Target, a bacterial ATP-binding protein (possibly a single domain of it): MKELTIDATIENIGKVTAFVDEQLEQLNCPLKAQMQIDIAIDELFGNIAHYAYNPETGPATVRVDVLQEPLSVVVTFIDNGIAYDPLAREDPNVALTAQEREIGGLGIYIVKKSMDEISYEYKDGQNILRIKKELLD

Starting nanobody, numbered sequentially along the chain: DVQLVESGGGLVQPGGSLRLSCAASESSIINLVLAWYRQGPGEQRELVAVIKPDGSTGYADSVKGRFTISRDNAKNMVYLLMSNLRPEDTAVYYCNRFDYEPWGQGTQVTVSS

In silico complex, binder last:
């Protein structure tokens, strides 16, 4: 398990993906799975940066856990912002709001389709979102 | 919907180089994750290279160090520079949005002496 705590800003997305990609590379993650995870990070961390503390800024923690049998990666996103469940917004019409058009349109829908598991909970003042992807070992 | 058209394929000798182009129209690629795929004779289509909006890239192991994907958002173009080509690189090459279903016609690359 490794963690990164960093300000949730659009400018920091690259640092988050680099943090996760370093660990995926050590696991010999296939290109497709790595890119699906990177896209999920862009969408989910981007949502935290855009919504969690608006108009202020605040920190998010990104945690990476490795599971065996099958070899899998779990990425957990934790913030202390306003309670917000991005999974409740499955409707494509919601994904096409002016704000969501700027960040890629169908983002959360694509994440749900590409991840093996995705879940959200609000606990102890924190938004906690987890994704799991099996690395076809 | 963005429209993507591949070009630049051809016949090349082993060890040669070739640059494929992907022209986008009808909408901008600036926020899209774009990829090159290839399908050899009797093979399944495989992901070859990916480029994100921020310019970061990923490559299949079979082409690392030999192929370079790039994008020019101002010209709405994606490129694949292929160097040190081998007969096993013979395939139809496709440009598409990453993980997206509709496929173009592709461009044929043949590596043969």

No experiments stand behind these structures or binding outcomes; all are computed predictions.

## Variant 1

Two binder mutations came first: valine 33 to tyrosine in CDR1 and phenylalanine 98 to methionine in CDR3. Both old residues packed against the target's helical Met35 and Ile39, and Phe98 also touched its Lys32 and Gln36. In silico, the pair raised affinity, and the variant became the incumbent.

The pose shifted. Tyr33 kept valine's contacts, reached the target's Asp38 and Asp42, and hydrogen-bonded to Asp42, while Met98 touched only Met35 and Ile39. Binder Lys52 gained a salt bridge to target Asp21, and binder Asp99 lost its hydrogen bond to Gln36. Tyrosine plausibly suited this mixed greasy and acidic surface, though neither mutation was tested alone.

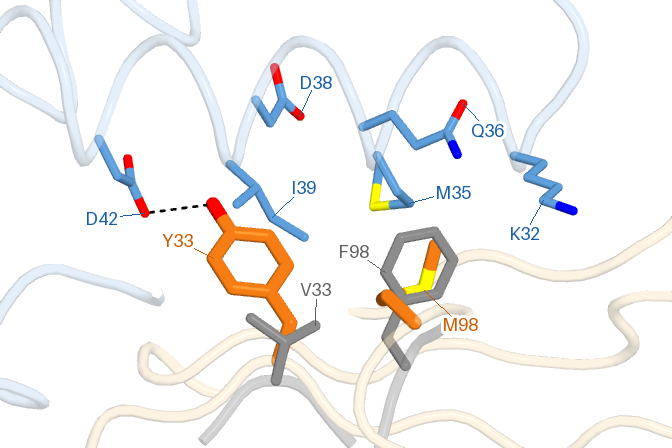
Valine 33 to tyrosine and phenylalanine 98 to methionine near target Met35, Ile39 and Asp42, with old side chains gray, new ones orange and target residues blue. In every panel, a dashed line is a polar contact in that particular model; the text counts only contacts that most of the models share.

## Variant 2

The binder's tyrosine 33 and tyrosine 100 both went to histidine. The first had covered the target's Met35, Asp38, Ile39 and Asp42, and the second lay against its Ile110. Affinity was estimated to be far below the incumbent's. No reliable pose emerged, so the contacts offered no explanation, although histidine's smaller, more polar ring may have packed less well.

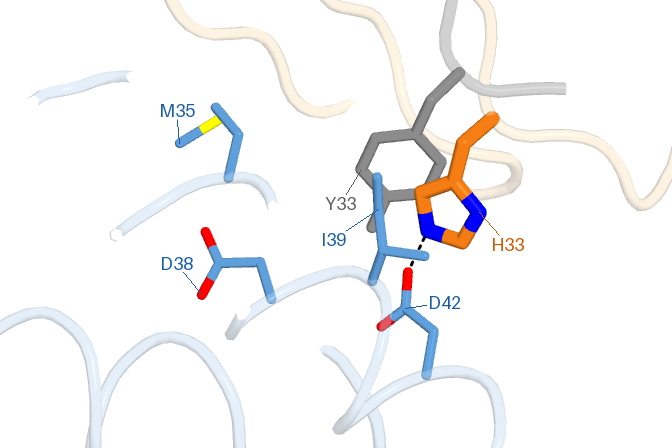
Tyrosine 33 to histidine, with target Met35, Asp38, Ile39 and Asp42.

## Variant 3

In CDR1, glutamate 26 to aspartate changed a residue with no stable target contact, and tyrosine 33 to asparagine replaced the hydrogen-bond partner of target Asp42. Engineered into the incumbent, they greatly loosened predicted binding.

Asp26 stayed uninvolved, and Asn33 touched only the target's Ile39. In a shifted pose, binder Lys52 traded Asp21, Met35 and Asp38 for a salt bridge to Asp42. Asparagine was probably too short to span tyrosine's patch.

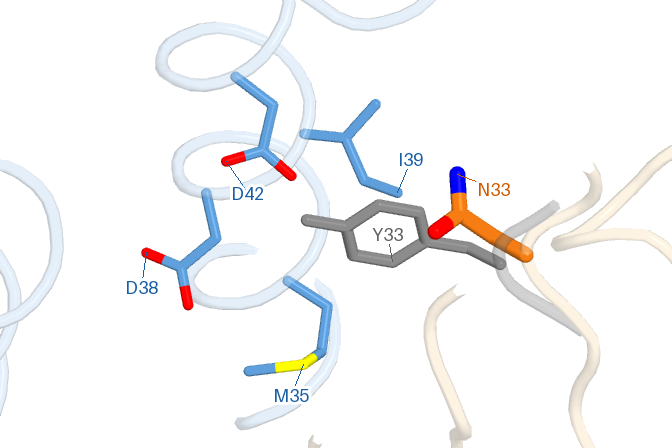
Tyrosine 33 to asparagine, with target Met35, Asp38, Ile39 and Asp42.

## Variant 4

Tyrosine 33 to aspartate, facing the target's Asp38 and Asp42, was paired with arginine 97 to glycine, a CDR3 residue that had just grazed target Leu106. In silico, affinity fell sharply, and the binder could not be placed with confidence. Repulsion between carboxylates and a floppier loop were both possible causes.

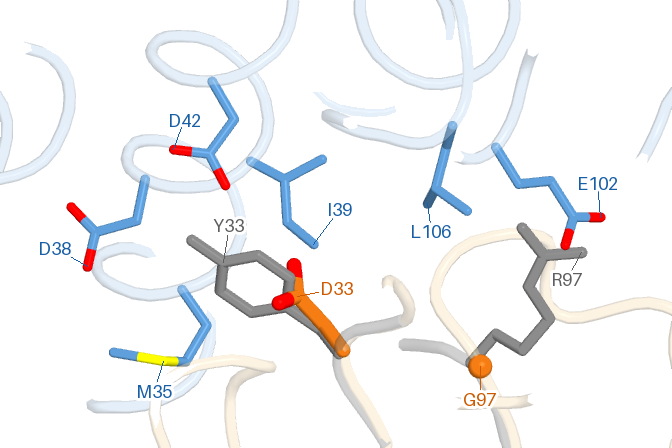
Tyrosine 33 to aspartate and arginine 97 to glycine, overlaid on the incumbent's pose near target Asp38, Asp42 and Leu106.

## Variant 5

The mutations were lysine 52 to arginine in CDR2 and arginine 97 to leucine. Lys52 had bridged the target's Asp21 and Asp38 and packed on Met35, whereas Arg97 only brushed Leu106. Estimated affinity was close to that of the incumbent, which stayed.

Arg52 kept all of lysine's contacts, and Leu97 lightly touched the target's Leu106 and Ile110. Either long, positive side chain apparently served the two aspartates.

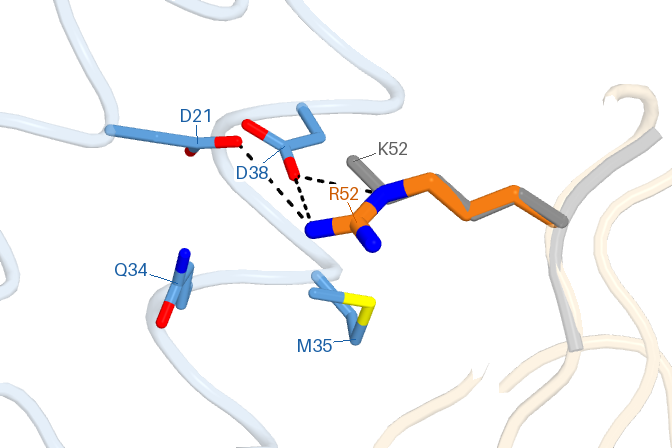
Lysine 52 to arginine, with target Asp21, Met35 and Asp38.

## Variant 6

Serine 27 to tyrosine altered a CDR1 residue without steady target contact, and tyrosine 100 to methionine replaced the ring on target Ile110. Together they preserved modelled binding and were not adopted. Tyr27 found no partner, while Met100 packed on the target's Tyr109 and Ile110, suggesting that this contact did not need an aromatic ring.

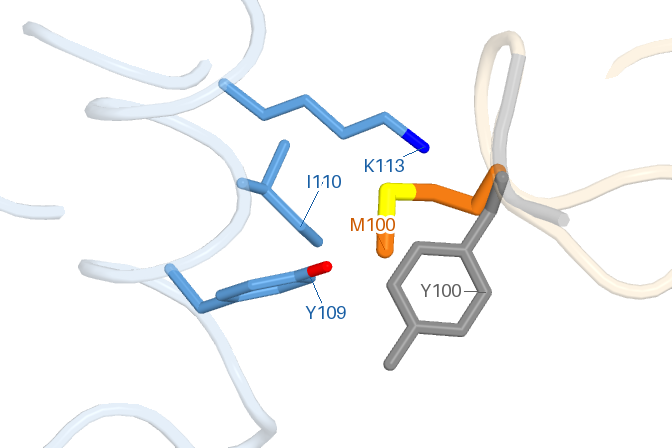
Tyrosine 100 to methionine, with target Tyr109 and Ile110.

## Variant 7

CDR3 received aspartate 99 to threonine and tyrosine 100 to aspartate. Asp99 had packed against and salt-bridged the target's Lys32, while Tyr100 rested on Ile110. In silico, affinity rose, making this the new incumbent.

As the pose shifted, the two positions exchanged partners: Thr99 packed on Ile110 and Asp100 bridged to Lys32. Binder Met98 lost touch with target Met35. The exchange may have given the charge pair better geometry, but the contacts alone did not explain the gain.

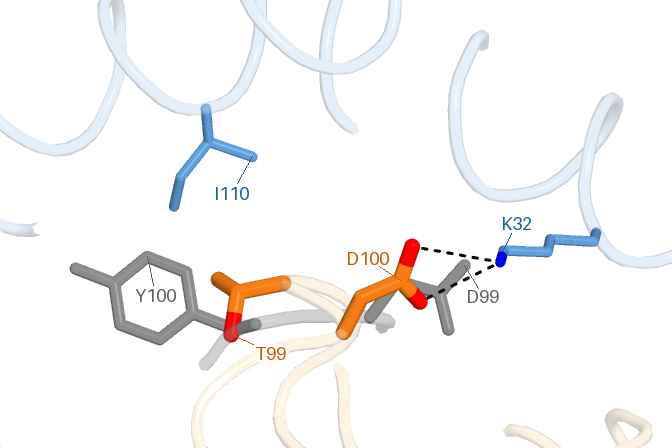
Aspartate 99 to threonine and tyrosine 100 to aspartate near target Lys32 and Ile110, with the old binder overlaid on the new pose.

## Variant 8

Tyrosine 33 to lysine replaced the ring over target Ile39 and its neighbors, and aspartate 100 to glutamate lengthened the partner of target Lys32. Estimated affinity was much lower than the incumbent's, with no dependable pose. Both new residues carried charges opposite to their target neighbors, so charge matching alone seemed insufficient.

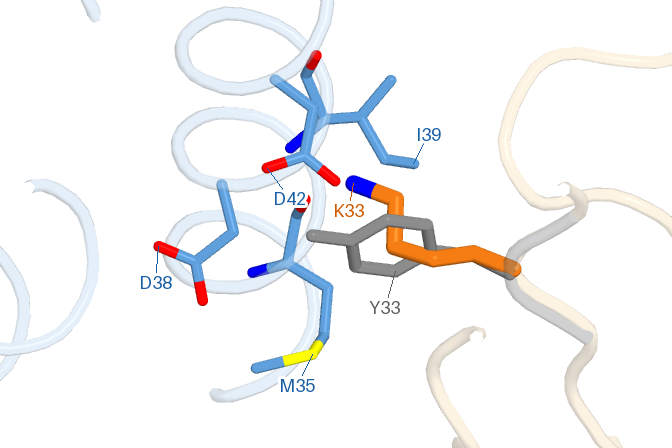
Tyrosine 33 to lysine, overlaid on the incumbent's pose near target Asp38, Ile39 and Asp42.

## Variant 9

Tyrosine 33 to valine and methionine 98 to phenylalanine restored the starting residues. Both incumbent side chains had touched target Ile39, with Tyr33 also covering Met35, Asp38 and Asp42. The reversal loosened predicted binding substantially.

Phe98 regained the target's Lys32, Met35 and Gln36, but Val33 held only Ile39. Binder Lys52 left Asp21 and Asp38 for Asp42, and Thr99 lost Ile110. This echoed variant 3 and suggested that Tyr33 helped keep Lys52 between its two aspartates.

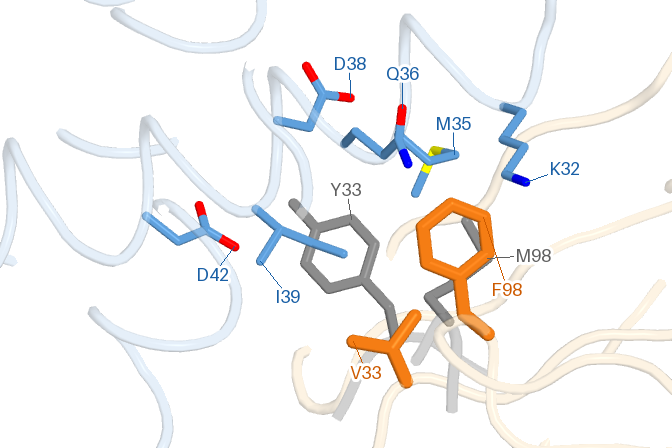
Tyrosine 33 to valine and methionine 98 to phenylalanine, with target Lys32, Met35, Ile39 and Asp42.

## Variant 10

Tyrosine 59 to tryptophan enlarged a CDR2 residue that skimmed target Leu31, and aspartate 100 to glycine removed the acid paired with target Lys32. In silico, affinity decreased. Trp59 remained marginal and Gly100 made no lasting contact, so the missing salt bridge was the likelier cause.

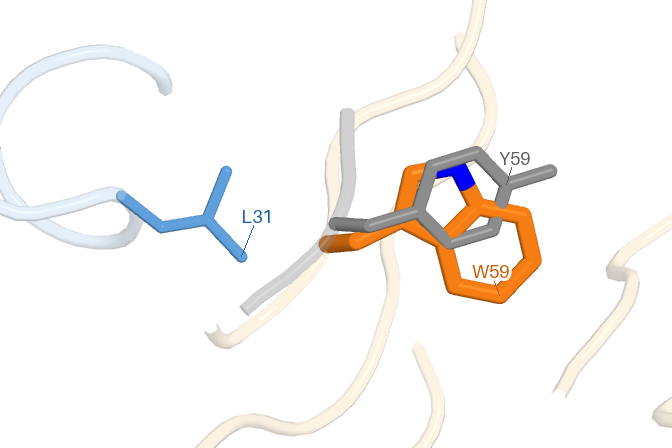
Tyrosine 59 to tryptophan, with target Leu31.

## Variant 11

Tyrosine 33 to phenylalanine removed the hydroxyl bonded to target Asp42, alongside glycine 58 to aspartate in CDR2, where glycine had scarcely touched target Leu31. Affinity was estimated to be far lower than the incumbent's.

Phe33 still packed on the target's Asp38, Ile39 and Asp42 but lost Met35 and the hydrogen bond, while Asp58 met Met35. The hydroxyl may have mattered, though a charge pressed against methionine could also have been costly.

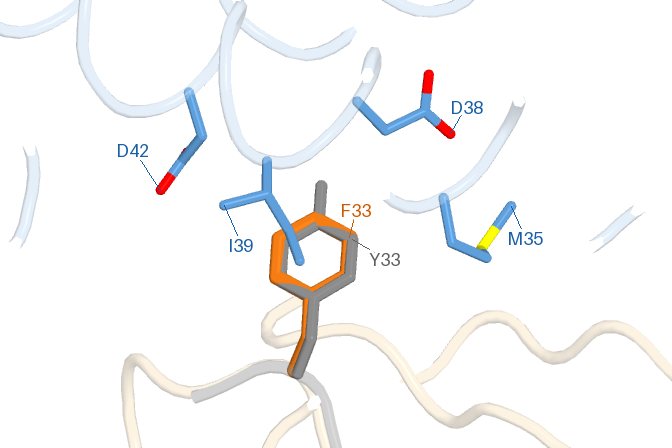
Tyrosine 33 to phenylalanine, with target Met35, Asp38, Ile39 and Asp42.

## Variant 12

Threonine 99 to asparagine and aspartate 100 to histidine changed the binder's contacts with target Ile110 and Lys32, respectively. The mutations greatly loosened modelled binding and left the pose uncertain. Asparagine lacks threonine's methyl group and histidine carries no negative charge, so both contacts may have suffered.

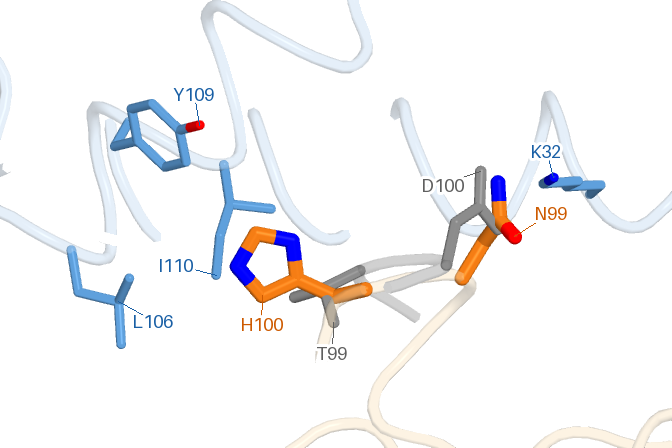
Threonine 99 to asparagine and aspartate 100 to histidine, overlaid on the incumbent's pose near target Lys32 and Ile110.

## Variant 13

Tyrosine 33 to histidine came with lysine 52 to asparagine. Between them, the old residues had engaged the target's Asp21, Asp38 and Asp42. In silico, affinity dropped steeply, and no trustworthy placement was found. A short, neutral asparagine presumably could not replace lysine's salt bridges, although histidine 33 had already appeared in one poorly predicted variant.

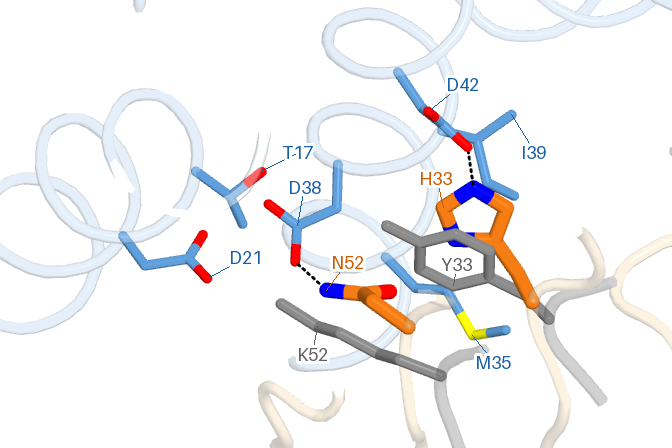
Tyrosine 33 to histidine and lysine 52 to asparagine, with target Asp21, Asp38 and Asp42.

## Variant 14

The same binder residues over the target's acidic patch changed again, as tyrosine 33 to phenylalanine and lysine 52 to histidine. Estimated affinity lay far below the incumbent's, and the pose was unresolved. Losing both a hydroxyl and a dependable positive charge probably left those aspartates poorly matched.

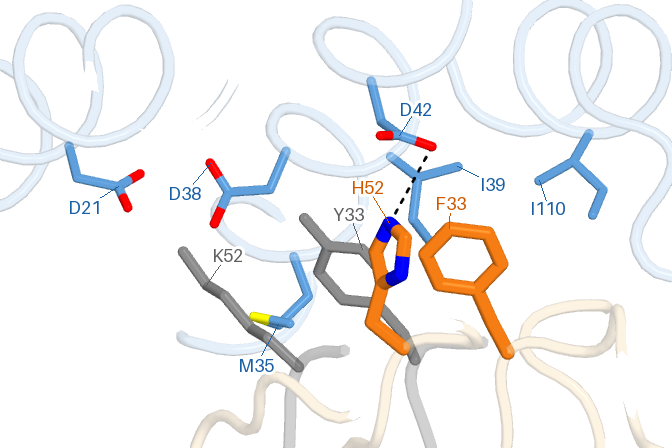
Tyrosine 33 to phenylalanine and lysine 52 to histidine, with target Asp21, Asp38 and Asp42.

## Variant 15

CDR2 received valine 50 to methionine and lysine 52 to tyrosine. Both old residues had packed on target Met35, with Lys52 also bridging Asp21 and Asp38. Predicted binding loosened markedly, and no convincing complex formed. Even with Tyr33 intact, the lost charge or the added bulk may have disrupted the fit.

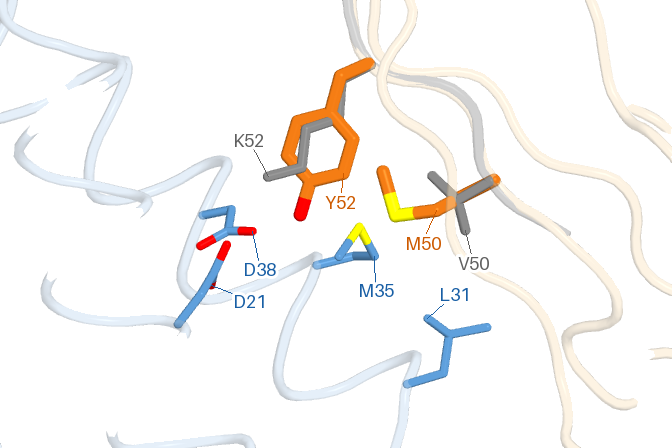
Valine 50 to methionine and lysine 52 to tyrosine, overlaid on the incumbent's pose near target Asp21, Met35 and Asp38.

## Variant 16

Tyrosine 33 to leucine and aspartate 100 to phenylalanine replaced the binder's polar partners for target Asp42 and Lys32. In silico, affinity was greatly reduced, without a credible pose. Neither hydrophobic side chain could form a hydrogen bond or salt bridge, which likely contributed.

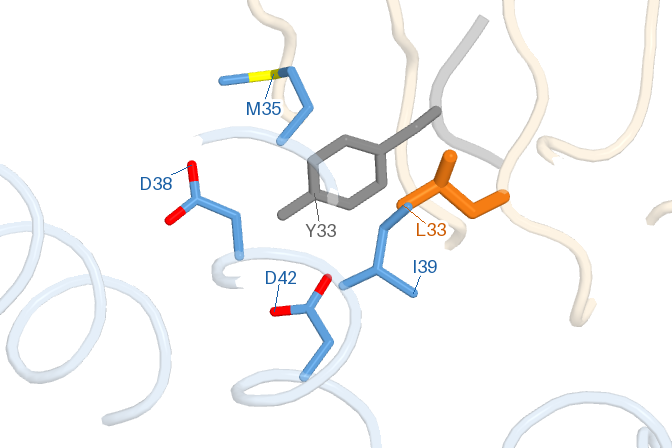
Tyrosine 33 to leucine, with target Met35, Asp38, Ile39 and Asp42.

## Variant 17

Lysine 52 to arginine, at the bridge to target Asp21 and Asp38, was combined with aspartate 100 to tyrosine, at the bridge to target Lys32. Estimated affinity was much lower than the incumbent's.

Arg52 again kept lysine's contacts, but Tyr100 found no stable partner. Binder Thr99 moved from the target's Ile110 to Gln36, and Met98 regained Met35. Tyr100 had been tolerated beside Asp99, so the likely problem was that neither position now offered Lys32 an acid.

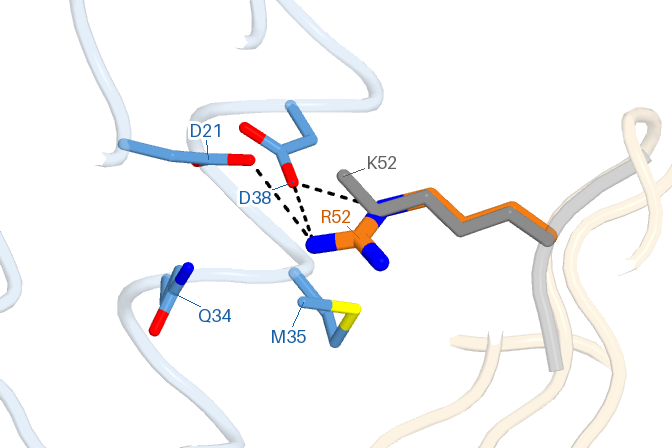
Lysine 52 to arginine, with target Asp21, Met35 and Asp38.

## The final design

Variant 7 was the best overall, carrying Tyr33, Met98, Thr99 and Asp100. Its predicted binding was far better than the starting design's, with an interface modelled at moderate confidence.

Final sequence: DVQLVESGGGLVQPGGSLRLSCAASESSIINLYLAWYRQGPGEQRELVAVIKPDGSTGYADSVKGRFTISRDNAKNMVYLLMSNLRPEDTAVYYCNRMTDEPWGQGTQVTVSS

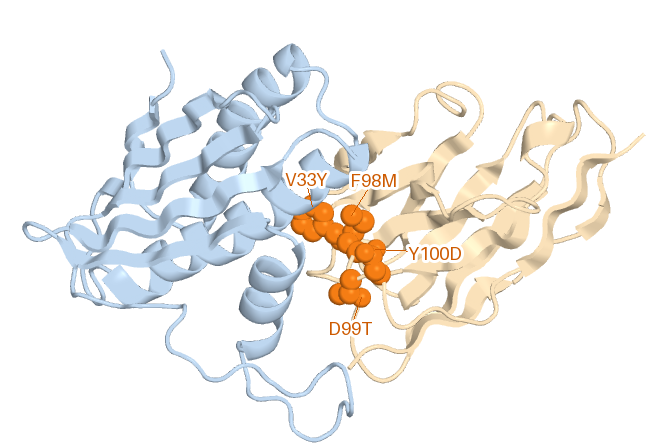
The final complex, with the target pale blue, the binder pale orange and side chains that differ from the start as orange spheres.

## What the predictions favored

The predictions favored tyrosine at binder position 33, with its ring over target Met35 and Ile39 and its hydroxyl on Asp42. Every variant replacing it fared far worse, though each carried a second mutation. Position 52 suited lysine or arginine, bridging target Asp21 and Asp38. CDR3 needed an acid for target Lys32, preferably Asp100 beside Thr99, which packed on Ile110.

Hydrophobic support came from binder Leu47 on target Leu31 and Lys32, Val50 on Met35, and Met98 on Ile39. Changes at peripheral positions 27, 59 and 97 showed no benefit. The choices to avoid were replacing Tyr33, removing the positive charge at 52, and leaving the target's Lys32 without an acidic partner.